# A nanobody against a DUF5666 domain-containing protein

The target was a DUF5666 domain-containing protein from unclassified Gemmatimonadota.

Target sequence: MRYLPRAAALAAILVTPALTSAPVQPSTYTYRGTVHTVQPRAGSLELITGVGFALRLVQMRAVAATRIEKAGVAIALADLKPGDVVRADCRRTTMGLVADRIIEIDGTAAR

Starting nanobody, numbered sequentially along the chain: EVQLVESGGGLVQAGGSLRLSCVASGITVGDAWLAWYRQPPGNERDWVATIYRGAILYADSVKGRFTVSRDNAKNTLYLQMNSLEPEDTATYYCWDYSRKIWGQGTLVTVSS

Structure prediction before any mutation:
């Protein structure tokens, strides 16, 4: 067994690189839109967002950790219907948008 | 009061064409947010196409083969289906996003 040189102290400092890991976007992406399509088996959801004639499609995934609520009650992705108005709090990953939370909101008003 | 009635389904050979109609009452097709969906036997309803204001959107599986149009005078939404494949076999439904109303559906069977 060899005595650790002064470089061993530098290796202990290198243990901190986890604090400088690549910039991870927090759940900073909030989308308010109307459910366009839902694919429960694929765990995917697409929203139409935008104003007037400037429509955007926003594709996202719902995973096991995704919280989905309607009227304060937890629901499954399959219980979202096309036409439901929702707010989705998402994070961007290398594999696209992943929803952390999807809340159905009052859908009585058209966009 | 609001009603959507699909028609035009039938049996067709692979490679053939078919035009579906969705006749609306209680709404104006030209102002409505409408879609075509399809439900293959034993499967969930799959989105096919959407018309909303000046935009028409298509599922990748039908893009280039299916065309949505409307005739405001007949208050009717159309789905022209060309180059039909056996996987297009389904019951086709018209959907109103705002009112969350389905039509009764029309069956399309594509044989090899």
């Amino acid at each position: 067994m060899r005595y650790l040189p002064r470089a061993a102290a530098l290796a202990a400092i290198l243990v901190t690189p986890a604090l400088t890991s690549a910039p991870v976007q927090p759940s900073t992406y909030t989308y308010r839109g109307t459910v366009h399509t839902v694919q429960p088996r694929a765990g995917s959801l697409e929203l139409i967002t935008g104003v007037g004639f400037a429509l955007r499609l926003v594709q996202m995934r719902a995973v096991a950790a995704t919280r989905i609520e309607k009227a304060g009650v937890a629901i499954a992705l399959a219980d979202l219907k096309p036409g439901d108005v929702v707010r989705a709090d998402c994070r961007r990953t290398t594999m696209g948008l992943v929803a952390d939370r999807i809340i159905e909101i009052d859908g009585t008003a058209a966009r | 009061e609001v009603q959507l009635v699909e028609s035009g389904g039938g049996l067709v050979q692979a490679g053939g064409s078919l035009r579906l109609s969705c006749v609306a009452s209680g709404i104006t097709v030209g102002d409505a947010w409408l879609a075509w969906y399809r439900q293959p036997p034993g499967n969930e309803r799959d989105w096919v196409a959407t018309i909303y204001r000046g935009a028409i959107l298509y599922a990748d599986s039908v893009k280039g083969r299916f065309t949505v149009s409307r005739d405001n005078a007949k208050n009717t939404l159309y789905l022209q289906m060309n180059s039909l494949e056996p996987e297009d076999t389904a019951t086709y439904y018209c959907w109103d996003y705002s009112r969350k109303i389905w039509g009764q559906g029309t069956l399309v069977t594509v044989s090899s």

All structures and outcomes here were computed rather than measured, with each effect judged by how a structure prediction scored the interface.

## The CDR loops around target H36 and I48

The first design changed the binder's CDR3 with Y97M, and it came out behind the starting nanobody in the prediction. Y97 had rested against the target's H36, P82 and G83 and made a hydrogen bond to the backbone of H36. With methionine, the binder could not be placed reliably. A flexible chain is probably a poor substitute for a flat ring spanning two segments of the target. The starting nanobody remained the template, the design on which further changes were made.

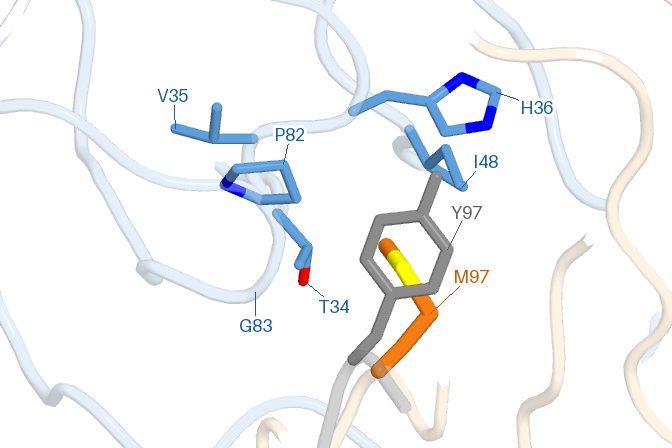
Y97M near target H36, P82 and G83, with the old side chain in gray, the new one in orange and the target's residues in blue. Here and below, any dashes link polar atoms that lie close in one sampled model; only those that persist from model to model count as bonds in the text.

Pairing W33F in CDR1 with Y97I gave a much lower predicted affinity than the template's. The binder's W33 had covered target T34 and I48, and how the smaller phenylalanine would sit was unclear because the whole complex became uncertain. Losing the ring at 97 might explain the decline, but the two changes could not be separated.

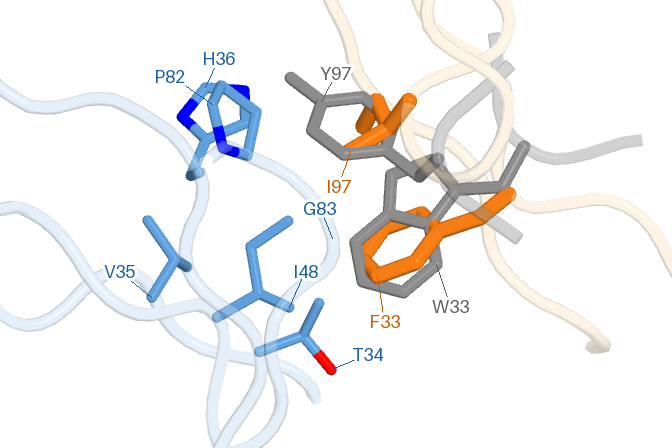
W33F and Y97I, with target T34, H36, I48, P82 and G83.

With T50V and Y52F, both in CDR2, the design was inferior by the score. The binder's T50 had hydrogen-bonded to target H36, while its Y52 lay against target L55. Each change removed a hydroxyl while roughly preserving shape, yet no dependable binding mode emerged. Valine cannot make threonine's side-chain hydrogen bond, which is a plausible cause, though Y52F may have contributed.

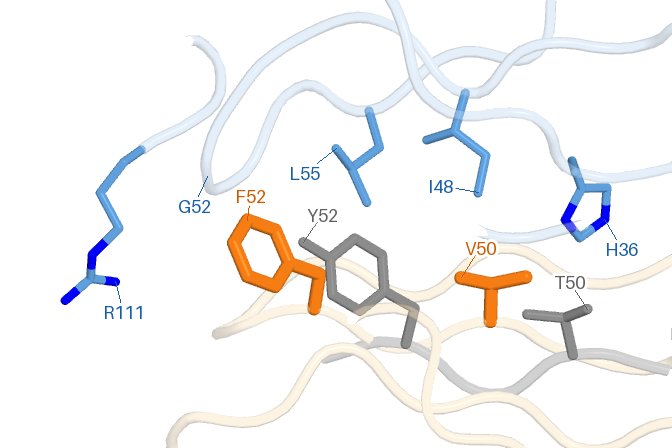
T50V and Y52F beside target H36, I48 and L55.

Y97T alone was expected to make a much weaker binder. Threonine kept a hydroxyl, but on a side chain probably too short to cover target H36, P82 and G83 as tyrosine had. The prediction did not settle on an arrangement for the two chains.

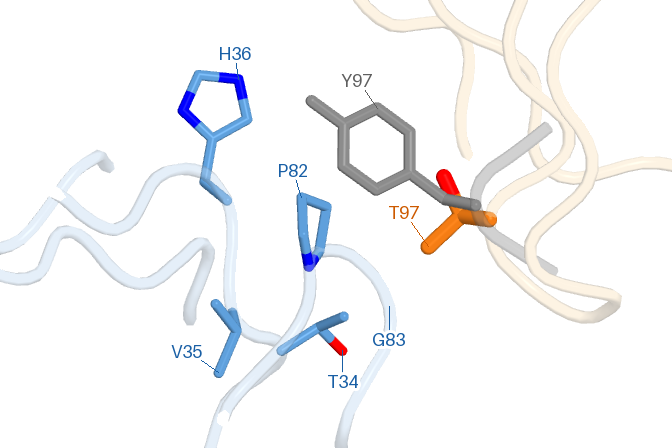
Y97T facing target H36, P82 and G83.

The next design carried W33R and Y52D, and its predicted affinity was lower than the template's. Two aromatic binder residues, one against target T34 and I48 and the other against target L55, became charged, and the docking became unreliable. Charges are costly to bury against nonpolar side chains, so either change could have been responsible.

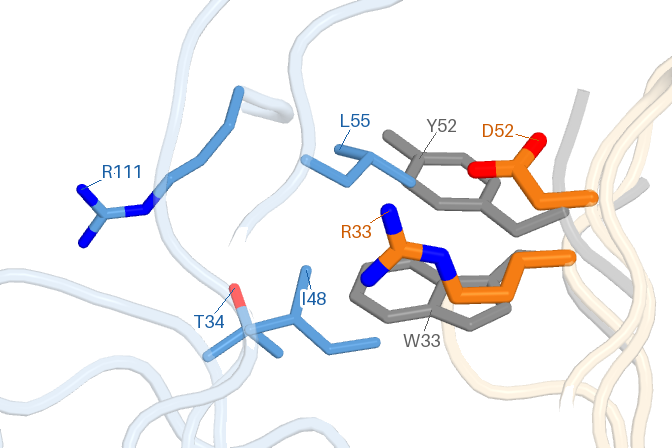
W33R and Y52D, laid onto the template's pose, near target T34, I48 and L55.

Y97Q came out far behind in the prediction. Glutamine can form hydrogen bonds, but it offers much less surface than the ring that had lain across target H36, P82 and G83. The binder's position was again in doubt, suggesting that polar groups could not make up for that ring.

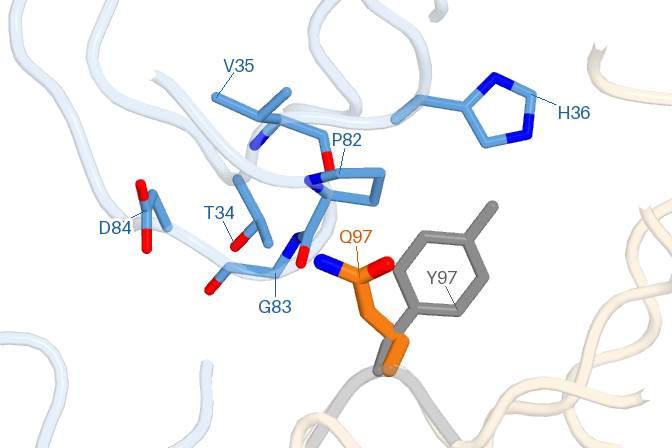
Y97Q, laid onto the template's pose, with target H36, P82 and G83.

Changing CDR2 with T50E and Y52L made a design far inferior by the score, with no trustworthy model of the complex. Glutamate put a longer, charged group where threonine had bonded to target H36, and leucine replaced the ring beside target L55. Crowding at the first site or poorer coverage at the second might account for this. None of the changes so far was kept.

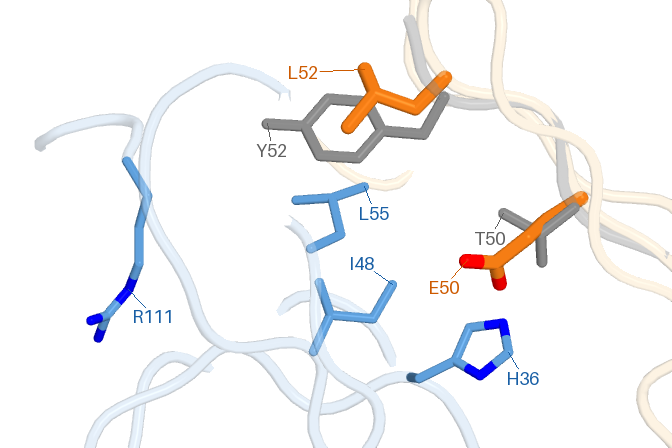
T50E and Y52L, laid onto the template's pose, near target H36, I48 and L55.

## CDR2 and its neighbors, from target F53 to G83

A55L, in CDR2, was expected to make a stronger binder. The alanine had made no consistent contact, whereas the binder's new L55 reached the target's I48 and L55. The longer side chain probably covered nonpolar surface that alanine had left exposed. Since this was the only change, the gain could be assigned to it, and the design became the template.

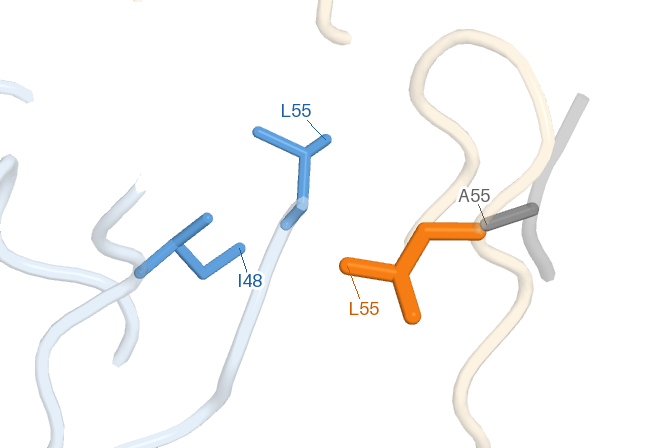
A55L next to target I48 and L55.

On this template, Y97Q gave a far lower predicted affinity. The tyrosine's contacts with target H36, P82 and G83 again gave way to an uncertain complex. The added leucine in CDR2 apparently could not compensate for losing the ring in CDR3.

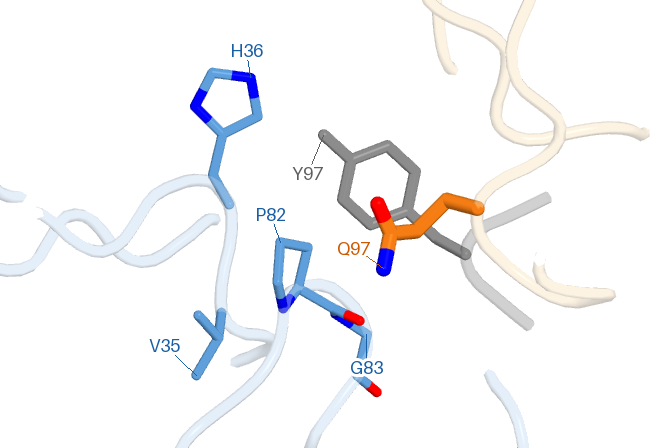
Y97Q beside target V35, H36, P82 and G83.

W33H together with G54R came out ahead in the prediction. The binder's H33 kept tryptophan's contacts with target T34 and I48. Its R54 lay against target F53, where glycine had made no lasting contact, and arginine is well suited to lying along an aromatic ring.

Other binder residues adjusted too. The framework's W47 gained a hydrogen bond to target H36, R53 met target L55, and Y97 touched target T34 while losing its bond to the H36 backbone. The benefit might have come from either change or from this resettling, and both changes entered the template.

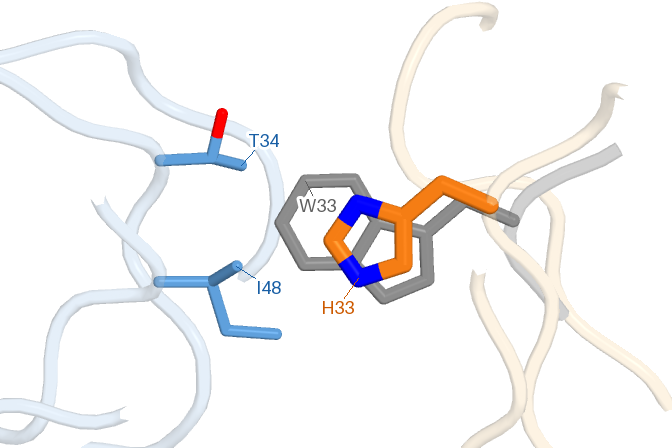
W33H against target T34 and I48.

## CDR3 at target D84 and CDR2 at the target's leucines

The design with R53I and K100Y was expected to be a much weaker binder than the template. The binder's R53 had touched target L55, and its K100, in CDR3, had lain against target G83 and formed a salt bridge with D84. Tyrosine cannot supply that positive charge. The lost bridge may explain why no clear complex emerged, although R53I was not tested alone.

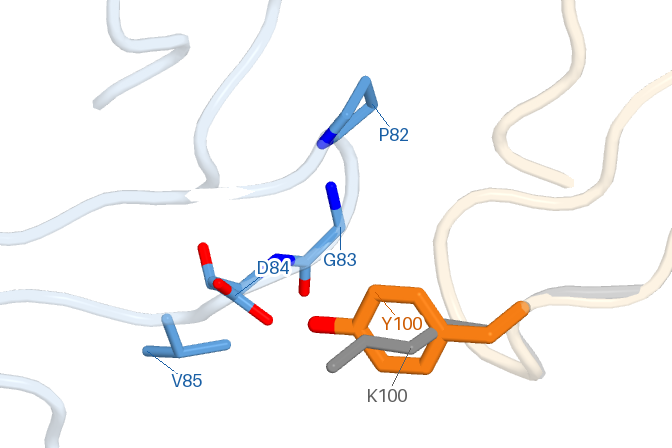
K100Y, laid onto the template's pose, near target P82, G83 and D84.

Predicted affinity fell sharply with L55Y and K100S. A larger, partly polar ring replaced the binder leucine that had fitted against target I48 and L55, while serine had neither the reach nor the charge to pair with target D84. The binder's placement was uncertain, and either disruption could have been the cause.

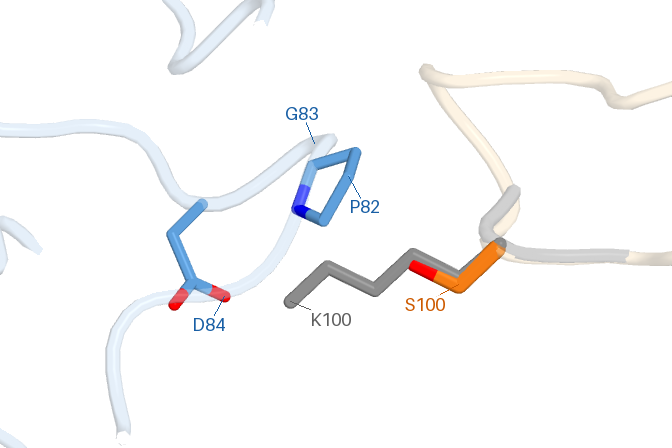
K100S, laid onto the template's pose, with target P82, G83 and D84.

A single CDR2 change, L57E, was inferior by the score. The binder's leucine had touched target H36 and L57, and glutamate retained only the contact with target L57. The binder's Y97 regained its hydrogen bond to the H36 backbone, but that was not enough. Less contact and a charge beside a nonpolar side chain probably explained the loss.

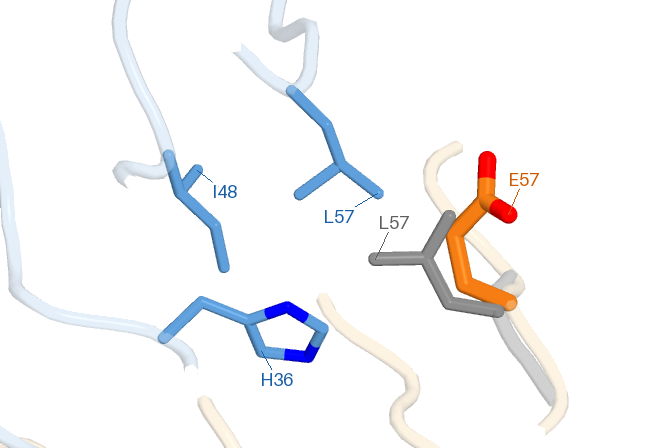
L57E near target H36, I48 and L57.

L55F combined with L57M finished far behind the template in the prediction. Phenylalanine still touched target I48 and L55, and methionine kept target L57 but lost H36. Elsewhere, the binder's H33 and Y97 both lost target T34 and its R53 lost target L55, while Y97 recovered its backbone hydrogen bond. The new shapes may have nudged the binder out of a close fit, even though both side chains were still hydrophobic.

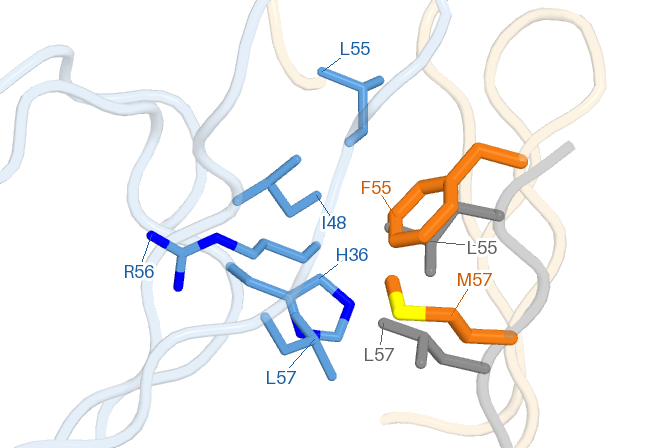
L55F and L57M among target H36, I48, L55, R56 and L57.

With L55V and K100H, the design was expected to bind much more weakly, and its orientation on the target was unresolved. Valine has less reach than leucine toward target I48 and L55. Histidine, shorter than lysine and mostly neutral at physiological pH, was unlikely to sustain the salt bridge to target D84. Their separate costs remained unknown.

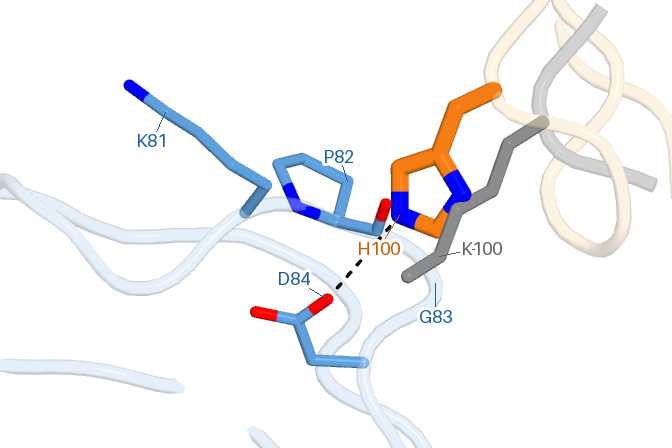
K100H beside target P82, G83 and D84.

## The binder's rings at target T34

H33Y and L55K together were far inferior by the score. The binder's H33 had touched target T34 and I48, and its L55 had touched target I48 and L55, but the new design yielded no reliable contacts to compare. Lysine's charge on that nonpolar patch was a plausible problem. Size alone was a less convincing objection to tyrosine, since tryptophan had occupied position 33 earlier.

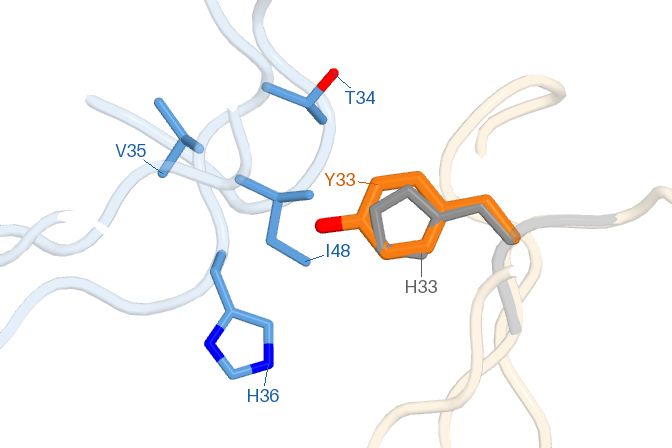
H33Y, laid onto the template's pose, near target T34, H36 and I48.

For R53E with Y97F, predicted affinity was higher than the template's. The binder's F97 kept tyrosine's contacts with target T34, H36, P82 and G83. The template had already lost the backbone hydrogen bond there, so the hydroxyl was probably dispensable as long as the ring stayed. The binder's E53 touched target L55 as arginine had, and the binder's L55 gained a contact with target R56. These small differences did not clearly explain the gain or show which change produced it. Both were kept.

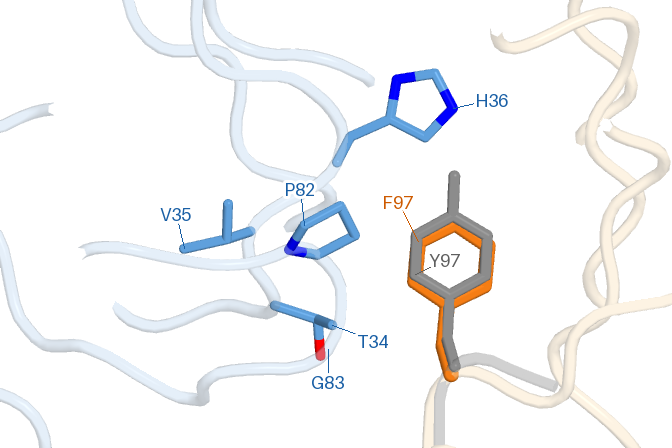
Y97F against target T34, H36, P82 and G83.

## What this target wants from a binder

That last design was the best overall, carrying W33H, R53E, G54R, A55L and Y97F. Its interface was modelled with confidence, and it came out far ahead of the starting nanobody in the prediction.

Final sequence: EVQLVESGGGLVQAGGSLRLSCVASGITVGDAHLAWYRQPPGNERDWVATIYERLILYADSVKGRFTVSRDNAKNTLYLQMNSLEPEDTATYYCWDFSRKIWGQGTLVTVSS

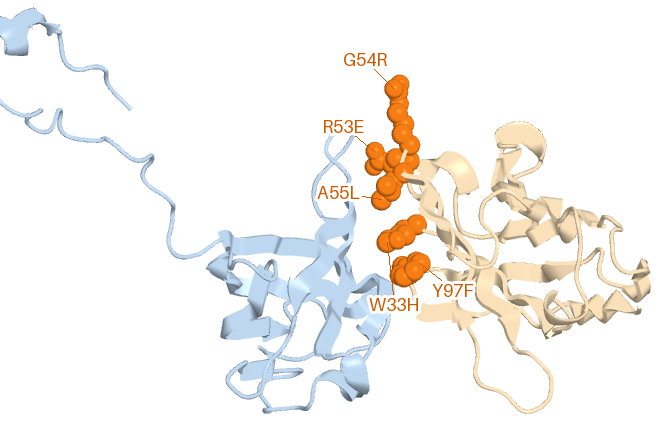
The whole final complex, with the target in pale blue, the binder in pale orange and the side chains that differ from the start as orange spheres.

The predictions favored an aromatic ring at binder position 97, spanning target T34, H36, P82 and G83. Tyrosine and phenylalanine both served, while methionine, threonine and glutamine each lowered predicted affinity on their own. Target H36 also made hydrogen bonds with the binder's W47 and T50, which argued for preserving those side chains.

On the target's nonpolar patch, the predictions favored leucine at binder position 55, against I48, and at binder position 57, against target L57. Both preferences had support from single changes, with leucine ahead of alanine at 55 and of glutamate at 57. The best design also used histidine at 33 over target T34 and I48, tyrosine at 52 and glutamate at 53 against target L55, and arginine at 54 against target F53, though their individual contributions were not isolated.

Lysine at binder position 100 supplied the salt bridge to target D84. Every design that replaced it fell far behind in the prediction, although each carried a second change. The same caveat applied to replacing the binder's T50, Y52 or L55. The predictions thus favored keeping these residues and, most clearly, avoiding a nonaromatic side chain at 97 or a negative charge at 57.